# Antibody variants against bacterial tRNA(adenine(34)) deaminase

The target was bacterial tRNA(adenine(34)) deaminase: MAAALAEAQTGFDEGGCPIGSVVVRGGEVIGRGRNRRVQEGDPIAHGEMDALRRAGRQTGYRDVTLYTTLSPCMMCAGTIVQFGIPRVVIGENATFGGNEEFLRSRGVEVVLADDPDCRALMERFIREKPALWAEDIAEAPPE

The starting Fv, numbered sequentially along each chain, was: VH: QVQLVQSGAEVKKPGASVKVSCKAFGYTFTYLNIHWVRQAPGQGLEWVGWINPGNGYTNYAQKFQGRVTMTRDTSISTAYMELSRLRSDDTAVYYCARVNSKAFALAIWGQGTMVTVSS VL: DIQMTQSPSSVSASVGDRVTIACRASESLDFFLNWYQQRPGKAPQLLIYAISKLESGVPSRFSGSGSGTDFTLTINSLQPEDFATYYCQQSFSVYYTFGGGTKLEIK

Here is the predicted structure of the unmutated complex.
């Protein structure tokens, strides 16, 4: 979780959504990423997606654990299910959640770490940049 | 109550196969992995592998790769472990166990199934 | 595979004693270190998960501590029913491993 939180902190410092993720196989981090939607203008560059991209081409994911600082959105949850990632460790689900049951129903084991540092960082971001957060979760008002 | 109930004791000859069942009660069977752990007489615990009952995916300890097959039947909430090409050092009690969602720890254990391999 | 080294392999102690059991992993486990108790002739039971969290129904005389690669199970004020074998186990990897076990004998 600490490596995922470090990615989240880097994202925050860059002005983006502070959501970090790492992909772990056999005790090694094989990919790490952070939400880059704001920084790179990439609407699908969530932390989980970025970590999988940075891990590069893999022949399979059945031996990995995905760590992420925030409960996955539906896009990332679907990707986890699609690639058969067997285990997810979630930093916090207080600021965002609701897809844990979907993940479990599709055979993904989910652990909630309930990490106060992950939560504090997201709470600060939502307080300071509420429009960016609303945009990320598709709650920004249409013009 | 949450529980796992295993099939009865088995006696097999070397070279045969054995299939042990593990029936789950009191929770949504497809949500949590079922692990298999064995214990030879007088020995410690040895992890065999796990199955995800939701999608049928498995991971096996390297020692058992190629000899073990784990399956499940979701209609009867039952997991299976089949071990082939049995030899005398496969004599052990075989446990199924279910993880918890707090640390992937093995919180619920079946009663064990003694498998004896003798000529 | 993550190697789990448990020591001692056995210990004799008296009722009321404080007993400690060590477990060392070949790699850092984060919080994914669990302890099990197995009484003779019985299935193992989860005692402690996530290094230090007591499973429901486990007496408070049991405690777990440690971080990284080094972990300890402590039994304060040993009771006669604590006669058992204790195993540490890592759930950090999708490939689980157990320590070799520690047999606790009550004098």
């Amino acid at each position: 979780m600490a490596a995922a939180l470090a990615e989240a902190q880097t994202g925050f410092d860059e002005g983006g959504c502070p959501i970090g993720s790492v992909v772990v196989r056999g005790g090694e981090v094989i990919g790490r990423g952070r939400n880059r939607r704001v920084q790179e203008g990439d609407p699908i560059a969530h932390g989980e997606m970025d970590a999988l991209r940075r891990a590069g081409r893999q022949t399979g994911y059945r031996d990995v654990t995905l760590y992420t600082t925030l409960s996955p959105c539906m896009m990332c949850a679907g990707t986890i299910v699609q690639f058969g990632i067997p285990r997810v460790v979630i930093g916090e689900n207080a600021t965002f959640g609701g897809n844990e049951e979907f993940l479990r129903s599709r055979g993904v084991e989910v652990v909630l770490a309930d990490d106060p540092d992950c939560r504090a960082l997201m709470e600060r971001f939502i307080r300071e940049k509420p429009a960016l957060w609303a945009e990320d979760i598709a709650e920004a008002p249409p013009e | 109550q949450v529980q796992l109930v295993q099939s009865g004791a088995e006696v097999k000859k070397p070279g045969a196969s054995v299939k042990v069942s593990c029936k789950a009660f009191g929770y949504t069977f497809t949500y949590l992995n079922i692990h298999w752990v064995r214990q030879a007489p007088g020995q410690g615990l040895e992890w065999v592998g796990w199955i995800n009952p939701g999608n049928g995916y498995t991971n096996y300890a390297q020692k058992f790769q190629g000899r073990v097959t784990m399956t499940r039947d979701t209609s009867i909430s039952t997991a299976y472990m089949e071990l082939s090409r049995l030899r005398s050092d496969d004599t052990a009690v075989y446990y199924c166990a279910r993880v918890n969602s707090k640390a992937f720890a093995l919180a619920i254990w079946g009663q064990g199934t003694m498998v004896t391999v003798s000529s | 595979d993550i190697q789990m080294t448990q020591s001692p392999s056995s210990v004799s102690a008296s009722v009321g004693d404080r007993v400690t059991i060590a477990c060392r992993a070949s790699e850092s486990l984060d919080f994914f270190l669990n302890w099990y108790q197995q009484r003779p002739g019985k299935a193992p039971q989860l005692l402690i998960y996530a290094i230090s969290k007591l499973e429901s129904g486990v007496p408070s005389r049991f405690s777990g501590s440690g971080s990284g690669t080094d972990f300890t199970l402590t039994i304060n004020s040993l009771q006669p029913e604590d006669f058992a074998t204790y195993y540490c186990q890592q759930s950090f990897s999708v490939y689980y491993t157990f320590g070799g076990g520690t047999k606790l004998e009550i004098k």

All structures and effects on binding described here were computed, not measured.

## CDR-H2 and the VL loops

The first variant changed VH tyrosine 57 to phenylalanine, at a CDR-H2 position that lay against target Arg62 and Gly84. Predicted affinity was essentially unchanged, so the starting design remained the current lead. Phenylalanine kept the same contacts, suggesting that the hydroxyl contributed little.

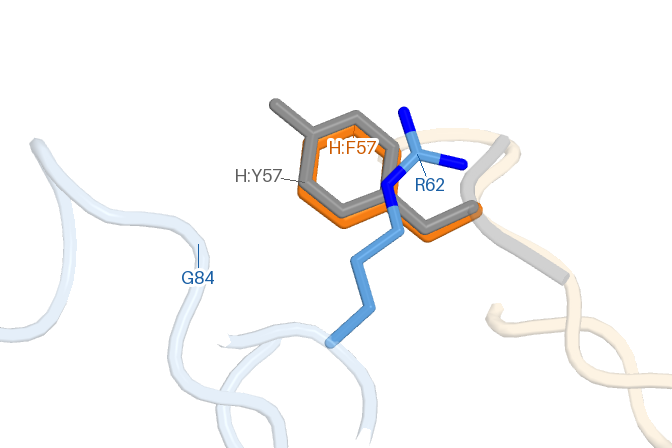
VH tyrosine 57 to phenylalanine beside target Arg62 and Gly84, with the old side chain in gray, the new one in orange and target residues in blue. These views use one predicted model apiece and draw its polar contacts as dashes; the text goes by what most predictions agree on, which may be fewer bonds.

Next came three VL mutations together: phenylalanine 31 to valine, serine 93 to leucine and valine 94 to threonine. Phe31 had covered target Val111 and Ala113, the Ser93 backbone had hydrogen-bonded to target Arg87, and Val94 had touched target Asp63 and Arg87. Computed binding went down sharply, and no reliable bound structure emerged. Shrinking an aromatic residue over a hydrophobic patch may have hurt, but the mutations were not tested separately.

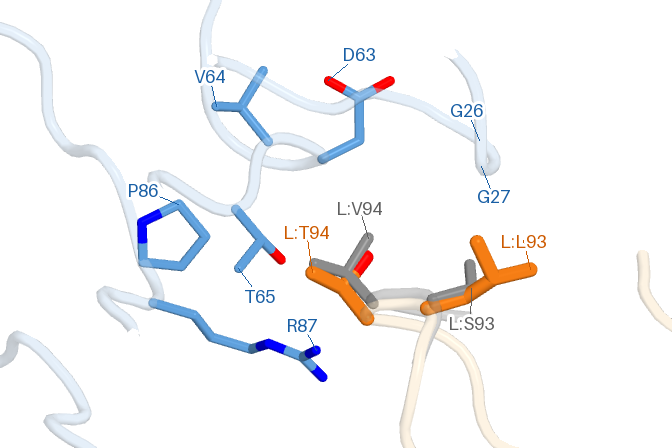
VL valine 94 to threonine and serine 93 to leucine, near target Asp63, Pro86 and Arg87.

VL phenylalanine 92 to glycine removed a CDR-L3 ring that rested on target Gly27, at a position whose backbone bonded to target Arg87. The mutation was predicted to be tolerated, with no gain, and was not kept. The Gly27 contact disappeared while the hydrogen bond survived, so the main chain probably mattered more here than the ring.

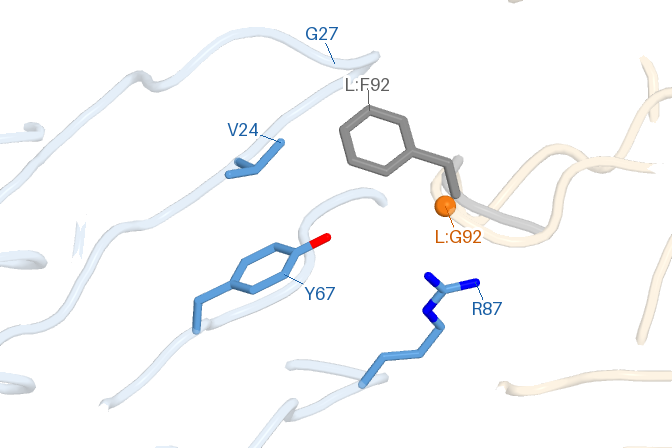
VL phenylalanine 92 to glycine, with target Val24, Gly27, Tyr67 and Arg87.

## Around target Glu109 and Arg87

In CDR-H1, VH asparagine 33 was mutated to histidine. The asparagine had sat against target Glu109, hydrogen-bonding to it through both backbone and side chain. Predicted affinity rose, and this variant became the current lead. His33 preserved those interactions, reached target Pro86 and formed a hydrogen bond to the backbone of target Gly107. The imidazole ring likely filled more of the space while remaining polar enough to partner a glutamate.

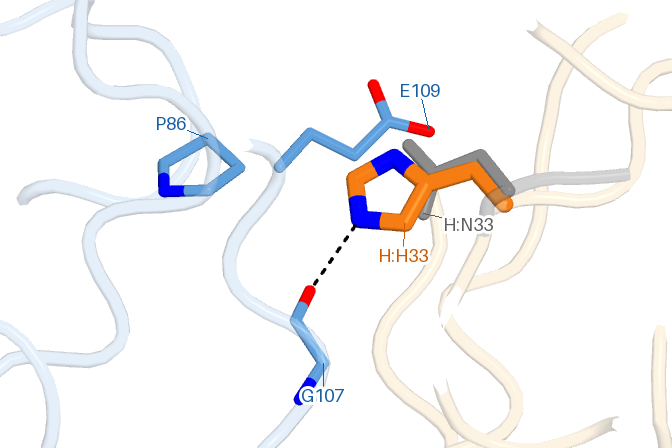
VH asparagine 33 to histidine, with target Pro86, Gly107 and Glu109.

On that background, VH valine 99 to isoleucine was combined with VL serine 91 to glycine and VL tyrosine 96 to lysine. Val99 had contacted target Glu109, the Ser91 backbone had bonded to target Arg87, and Tyr96 had only grazed that arginine. The combination was predicted to be damaging and was dropped. Ile99 and Gly91 retained their predecessors' contacts, but Lys96 put a positive charge close to Arg87. Repulsion was a plausible cause, although no variant isolated it.

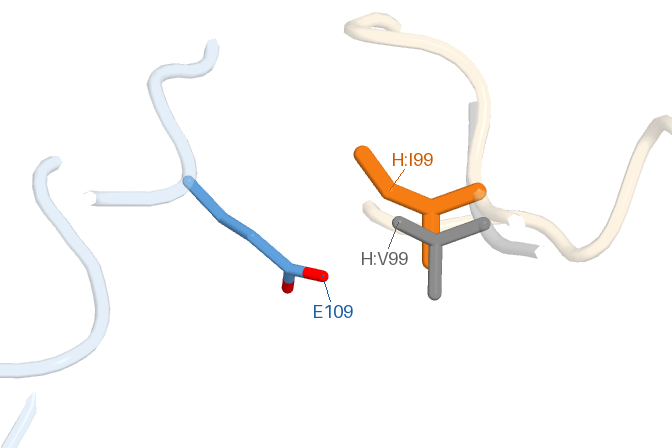
VH valine 99 to isoleucine, next to target Glu109.

Another variant joined VH histidine 33 to arginine, VH phenylalanine 104 to tryptophan and VL phenylalanine 92 to serine. His33 had engaged target Pro86, Gly107 and Glu109, and Phe92 had met target Gly27 and Arg87. Phe104, in CDR-H3, had lain across the target's strand residues Arg87, Val89, Glu109 and Val111. Predicted affinity fell steeply, and the complex could not be modelled with confidence. Since VL position 92 had already tolerated losing its ring, crowding by the larger VH residues seemed the likelier explanation.

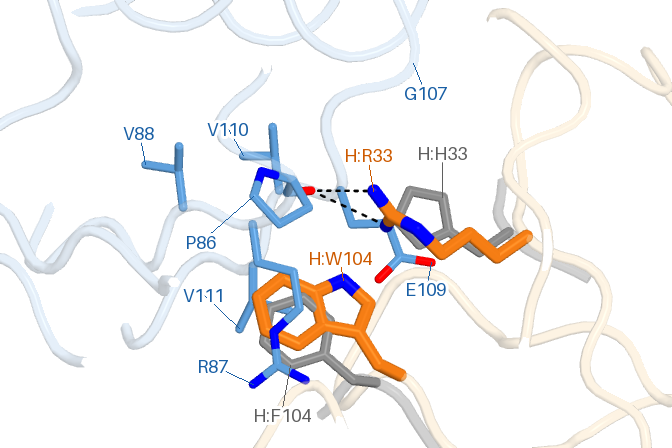
VH phenylalanine 104 to tryptophan and histidine 33 to arginine, near target Pro86, Arg87, Glu109 and Val111.

VH histidine 33 to tryptophan was then tried alone, replacing the ring that met target Pro86, Gly107 and Glu109. Computed binding dropped far below that of the current lead. There was no dependable structure to inspect, but an indole may have been too bulky, and it could not be expected to reproduce histidine's hydrogen-bonding geometry.

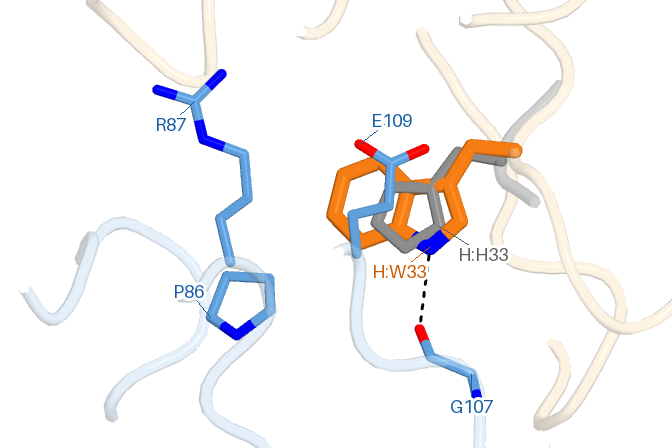
VH histidine 33 to tryptophan, with target Pro86, Arg87, Gly107 and Glu109.

VH phenylalanine 104 to alanine put a methyl group where the ring had spanned target Arg87, Val89, Glu109 and Val111. This was predicted to be severely damaging. Alanine made only glancing contact with Arg87, Glu109 and Val111. VL Phe31 picked up target Val89, but VH His33 lost its packing and hydrogen bonds with Glu109. The phenyl ring therefore appeared both to bury hydrophobic surface and to hold the neighbouring polar contacts in place.

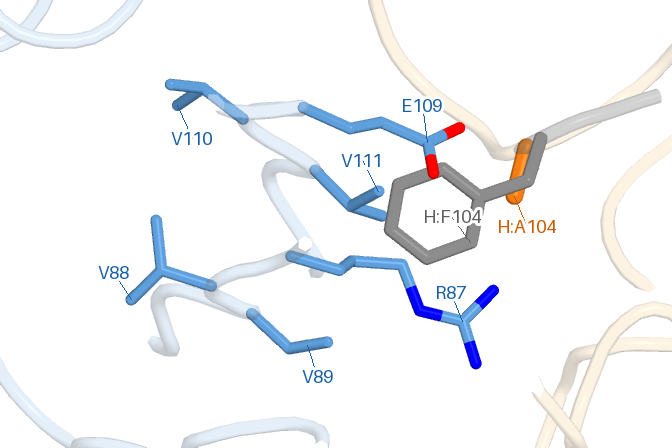
VH phenylalanine 104 to alanine, facing target Arg87, Val89, Glu109 and Val111.

VH phenylalanine 104 to valine offered the same target patch a branched aliphatic side chain. Predicted affinity fell, though less drastically than with alanine. Val104 only brushed target Val111. New contacts formed between VH Ala103 and target Glu109 and between VL Phe32 and target Val111. However, VH His33 lost its backbone bond to Glu109, and VL Ser93 and Val94 let go of target Arg87. Hydrophobicity without the ring's reach was apparently insufficient.

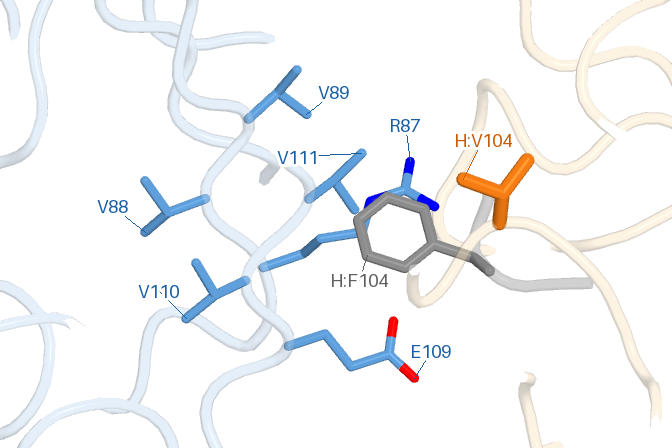
VH phenylalanine 104 to valine, facing target Arg87, Val89, Glu109 and Val111.

## The VH loops and target Arg62 and Gly107

VH tyrosine 57 to asparagine exchanged the ring on target Arg62 and Gly84 for a small amide. Computed binding held steady, and the current lead stayed in place. Asn57 lost Gly84 but still touched Arg62 and now hydrogen-bonded to it, perhaps an even trade.

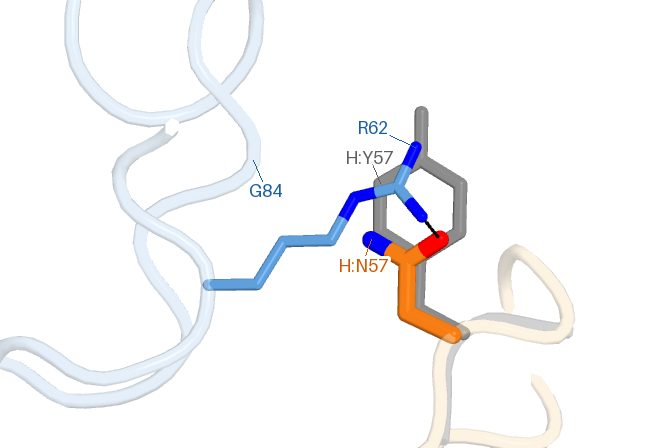
VH tyrosine 57 to asparagine, beside target Arg62 and Gly84.

VH histidine 33 to aspartate altered the residue that contacted target Pro86, Gly107 and Glu109. The result was a large fall in predicted affinity, with no trustworthy placement of the antibody. A carboxylate beside Glu109 would probably be repelled, and it could not donate hydrogen bonds as asparagine and histidine could.

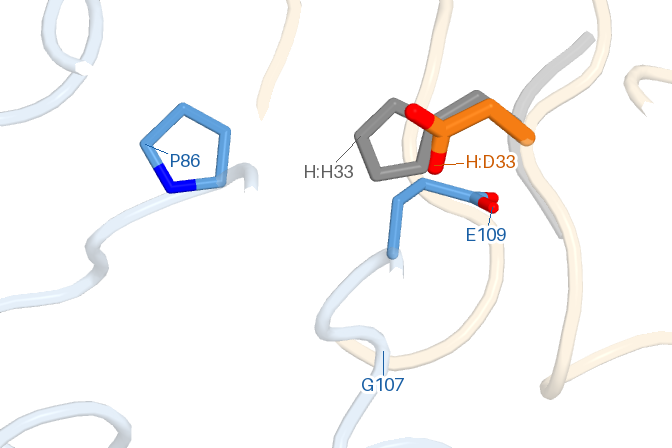
VH histidine 33 to aspartate, with target Pro86, Gly107 and Glu109.

VH glycine 54 to tyrosine added a side chain at a CDR-H2 position that had made no consistent contact with the target. Computed binding went up, and Tyr54 joined His33 in the current lead. The tyrosine lay along target Ser105, Arg106 and Gly107, where a helix gave way to a loop, and hydrogen-bonded to Arg106. The gain most likely came from covering surface that glycine could not reach.

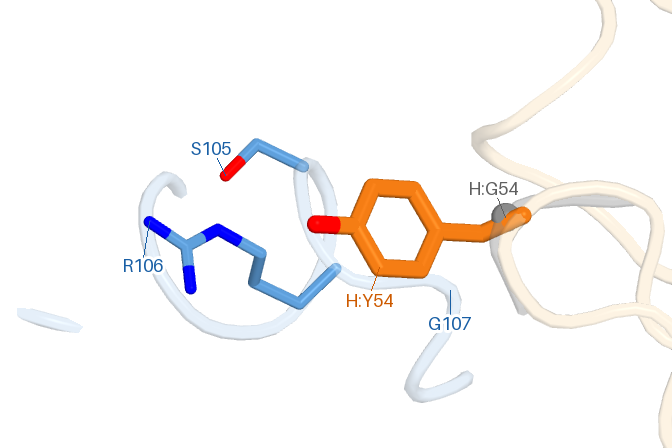
VH glycine 54 to tyrosine, with target Ser105, Arg106 and Gly107.

## The target's strands and the surrounding rim

VH phenylalanine 104 to aspartate replaced the ring over target Arg87, Val89, Glu109 and Val111 with a short acid. It was predicted to be highly damaging, and modelling gave no convincing complex. Although Arg87 was a conceivable salt-bridge partner, the lost packing and a negative charge near the valines and Glu109 probably outweighed any attraction.

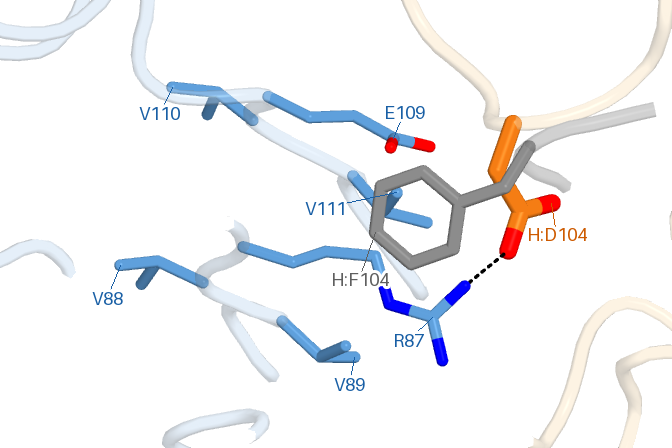
VH phenylalanine 104 to aspartate, facing target Arg87, Val89, Glu109 and Val111.

In CDR-H1, VH tyrosine 31 was mutated to asparagine. The tyrosine had rested on the target helix at Glu101, Arg104 and Ser105, with a hydrogen bond to Glu101. Predicted affinity hardly moved, and Tyr31 was retained. Asn31 kept only the Arg104 contact, so the contacts alone did not explain why the change cost so little.

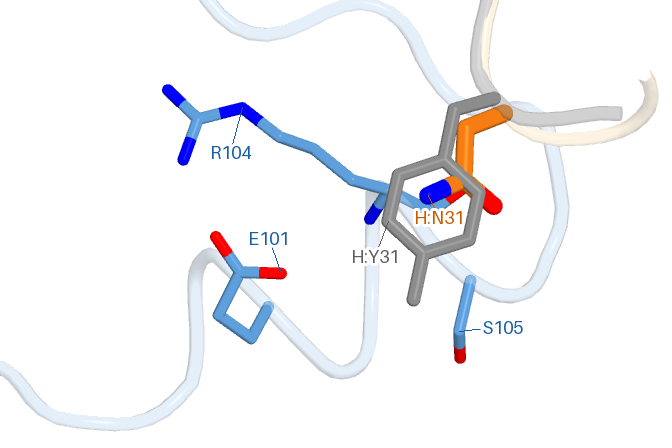
VH tyrosine 31 to asparagine, with target Glu101, Arg104 and Ser105.

VH tyrosine 57 to phenylalanine, at the position against target Arg62 and Gly84, came up again, now with VH His33 and Tyr54 present. Computed binding stayed level, and the mutation was not carried forward. The ring made the same contacts, again suggesting a dispensable hydroxyl.

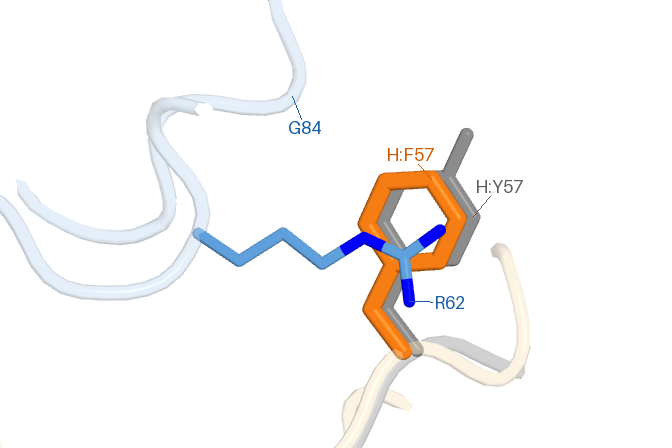
VH tyrosine 57 to phenylalanine, beside target Arg62 and Gly84.

Three mutations in CDR-H3 came together: VH valine 99 to threonine, serine 101 to aspartate and alanine 103 to serine. Val99 had leaned on target Glu109, Ser101 had skimmed target Val110, Val111 and Leu112, and Ala103 had just reached Val111. The set was predicted to be advantageous, and all three entered the current lead.

Thr99 kept the Glu109 contact and added a hydrogen bond to it, while VH Leu32 also settled against that glutamate. Asp101 lightly touched target Arg104, Val110 and Val111, and Ser103 remained marginal. Threonine offered a hydroxyl within roughly valine's shape, which plausibly suited the carboxylate. Attraction between Asp101 and the target arginine may also have helped, so no single mutation could take the credit.

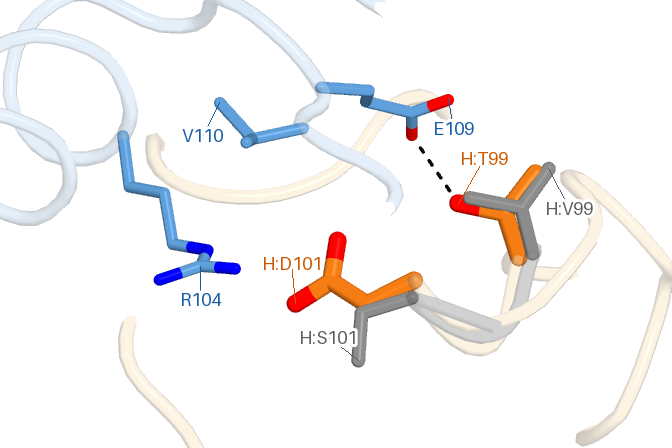
VH serine 101 to aspartate and valine 99 to threonine, with target Arg104, Glu109 and Val110.

VH threonine 30 to glutamate and VH asparagine 59 to lysine were tested with VL aspartate 30 to glycine. Thr30 had been at the fringe of target Arg104 and Gly107, while Asn59 and Asp30 had hydrogen-bonded to the backbones of target Arg62 and Met1, respectively. Computed binding went down, and the variant was set aside. VH Glu30 stayed peripheral, and Lys59 touched target Arg62 and Asp63 without the backbone bond. VL Gly30 made no lasting contact, and VL Tyr95 came away from Asp63. The missing hydrogen bonds may have caused the decline, but their effects could not be separated.

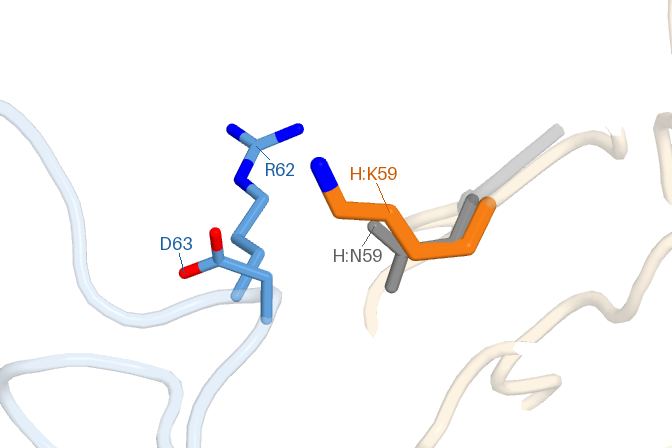
VH asparagine 59 to lysine, beside target Arg62 and Asp63.

## The whole interface

The best design overall was: VH: QVQLVQSGAEVKKPGASVKVSCKAFGYTFTYLHIHWVRQAPGQGLEWVGWINPYNGYTNYAQKFQGRVTMTRDTSISTAYMELSRLRSDDTAVYYCARTNDKSFALAIWGQGTMVTVSS VL: DIQMTQSPSSVSASVGDRVTIACRASESLDFFLNWYQQRPGKAPQLLIYAISKLESGVPSRFSGSGSGTDFTLTINSLQPEDFATYYCQQSFSVYYTFGGGTKLEIK

It carried five VH mutations: asparagine 33 to histidine, glycine 54 to tyrosine, valine 99 to threonine, serine 101 to aspartate and alanine 103 to serine. Its predicted affinity was far above that of the start, and its interface was modelled with confidence. In this model, the side-chain hydrogen bonds from His33 to target Glu109 and from Tyr54 to target Arg106 were no longer evident, although both residues kept their packing.

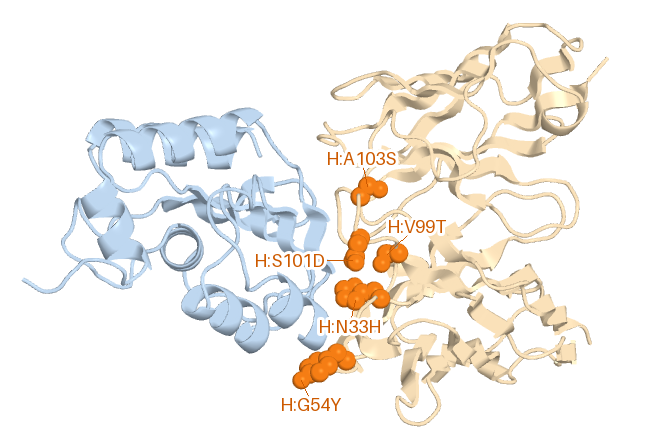
The final complex, with the target in pale blue, the antibody in pale orange and side chains that differ from the start as orange spheres.

The predictions favored an interface centred on the target strands bearing Arg87, Val89, Glu109 and Val111. They called for phenylalanine at VH 104 to cover that patch, histidine at VH 33 to fit among target Pro86, Gly107 and Glu109, and tyrosine at VH 54 to reach the helix end. Small polar residues at VH 99, 101 and 103 were favored as a group. In VL, the best design kept aromatic residues at 31 and 32 and backbone bonds from CDR-L3 to target Arg87.

VH 31, VH 57 and VL 92 accepted smaller side chains. The predictions argued against small or acidic residues at VH 104 and very bulky or acidic ones at VH 33. Less certainly, since the evidence came from combined mutations, they also disfavored a positive charge beside target Arg87 and the loss of hydrogen bonds to the target's backbone.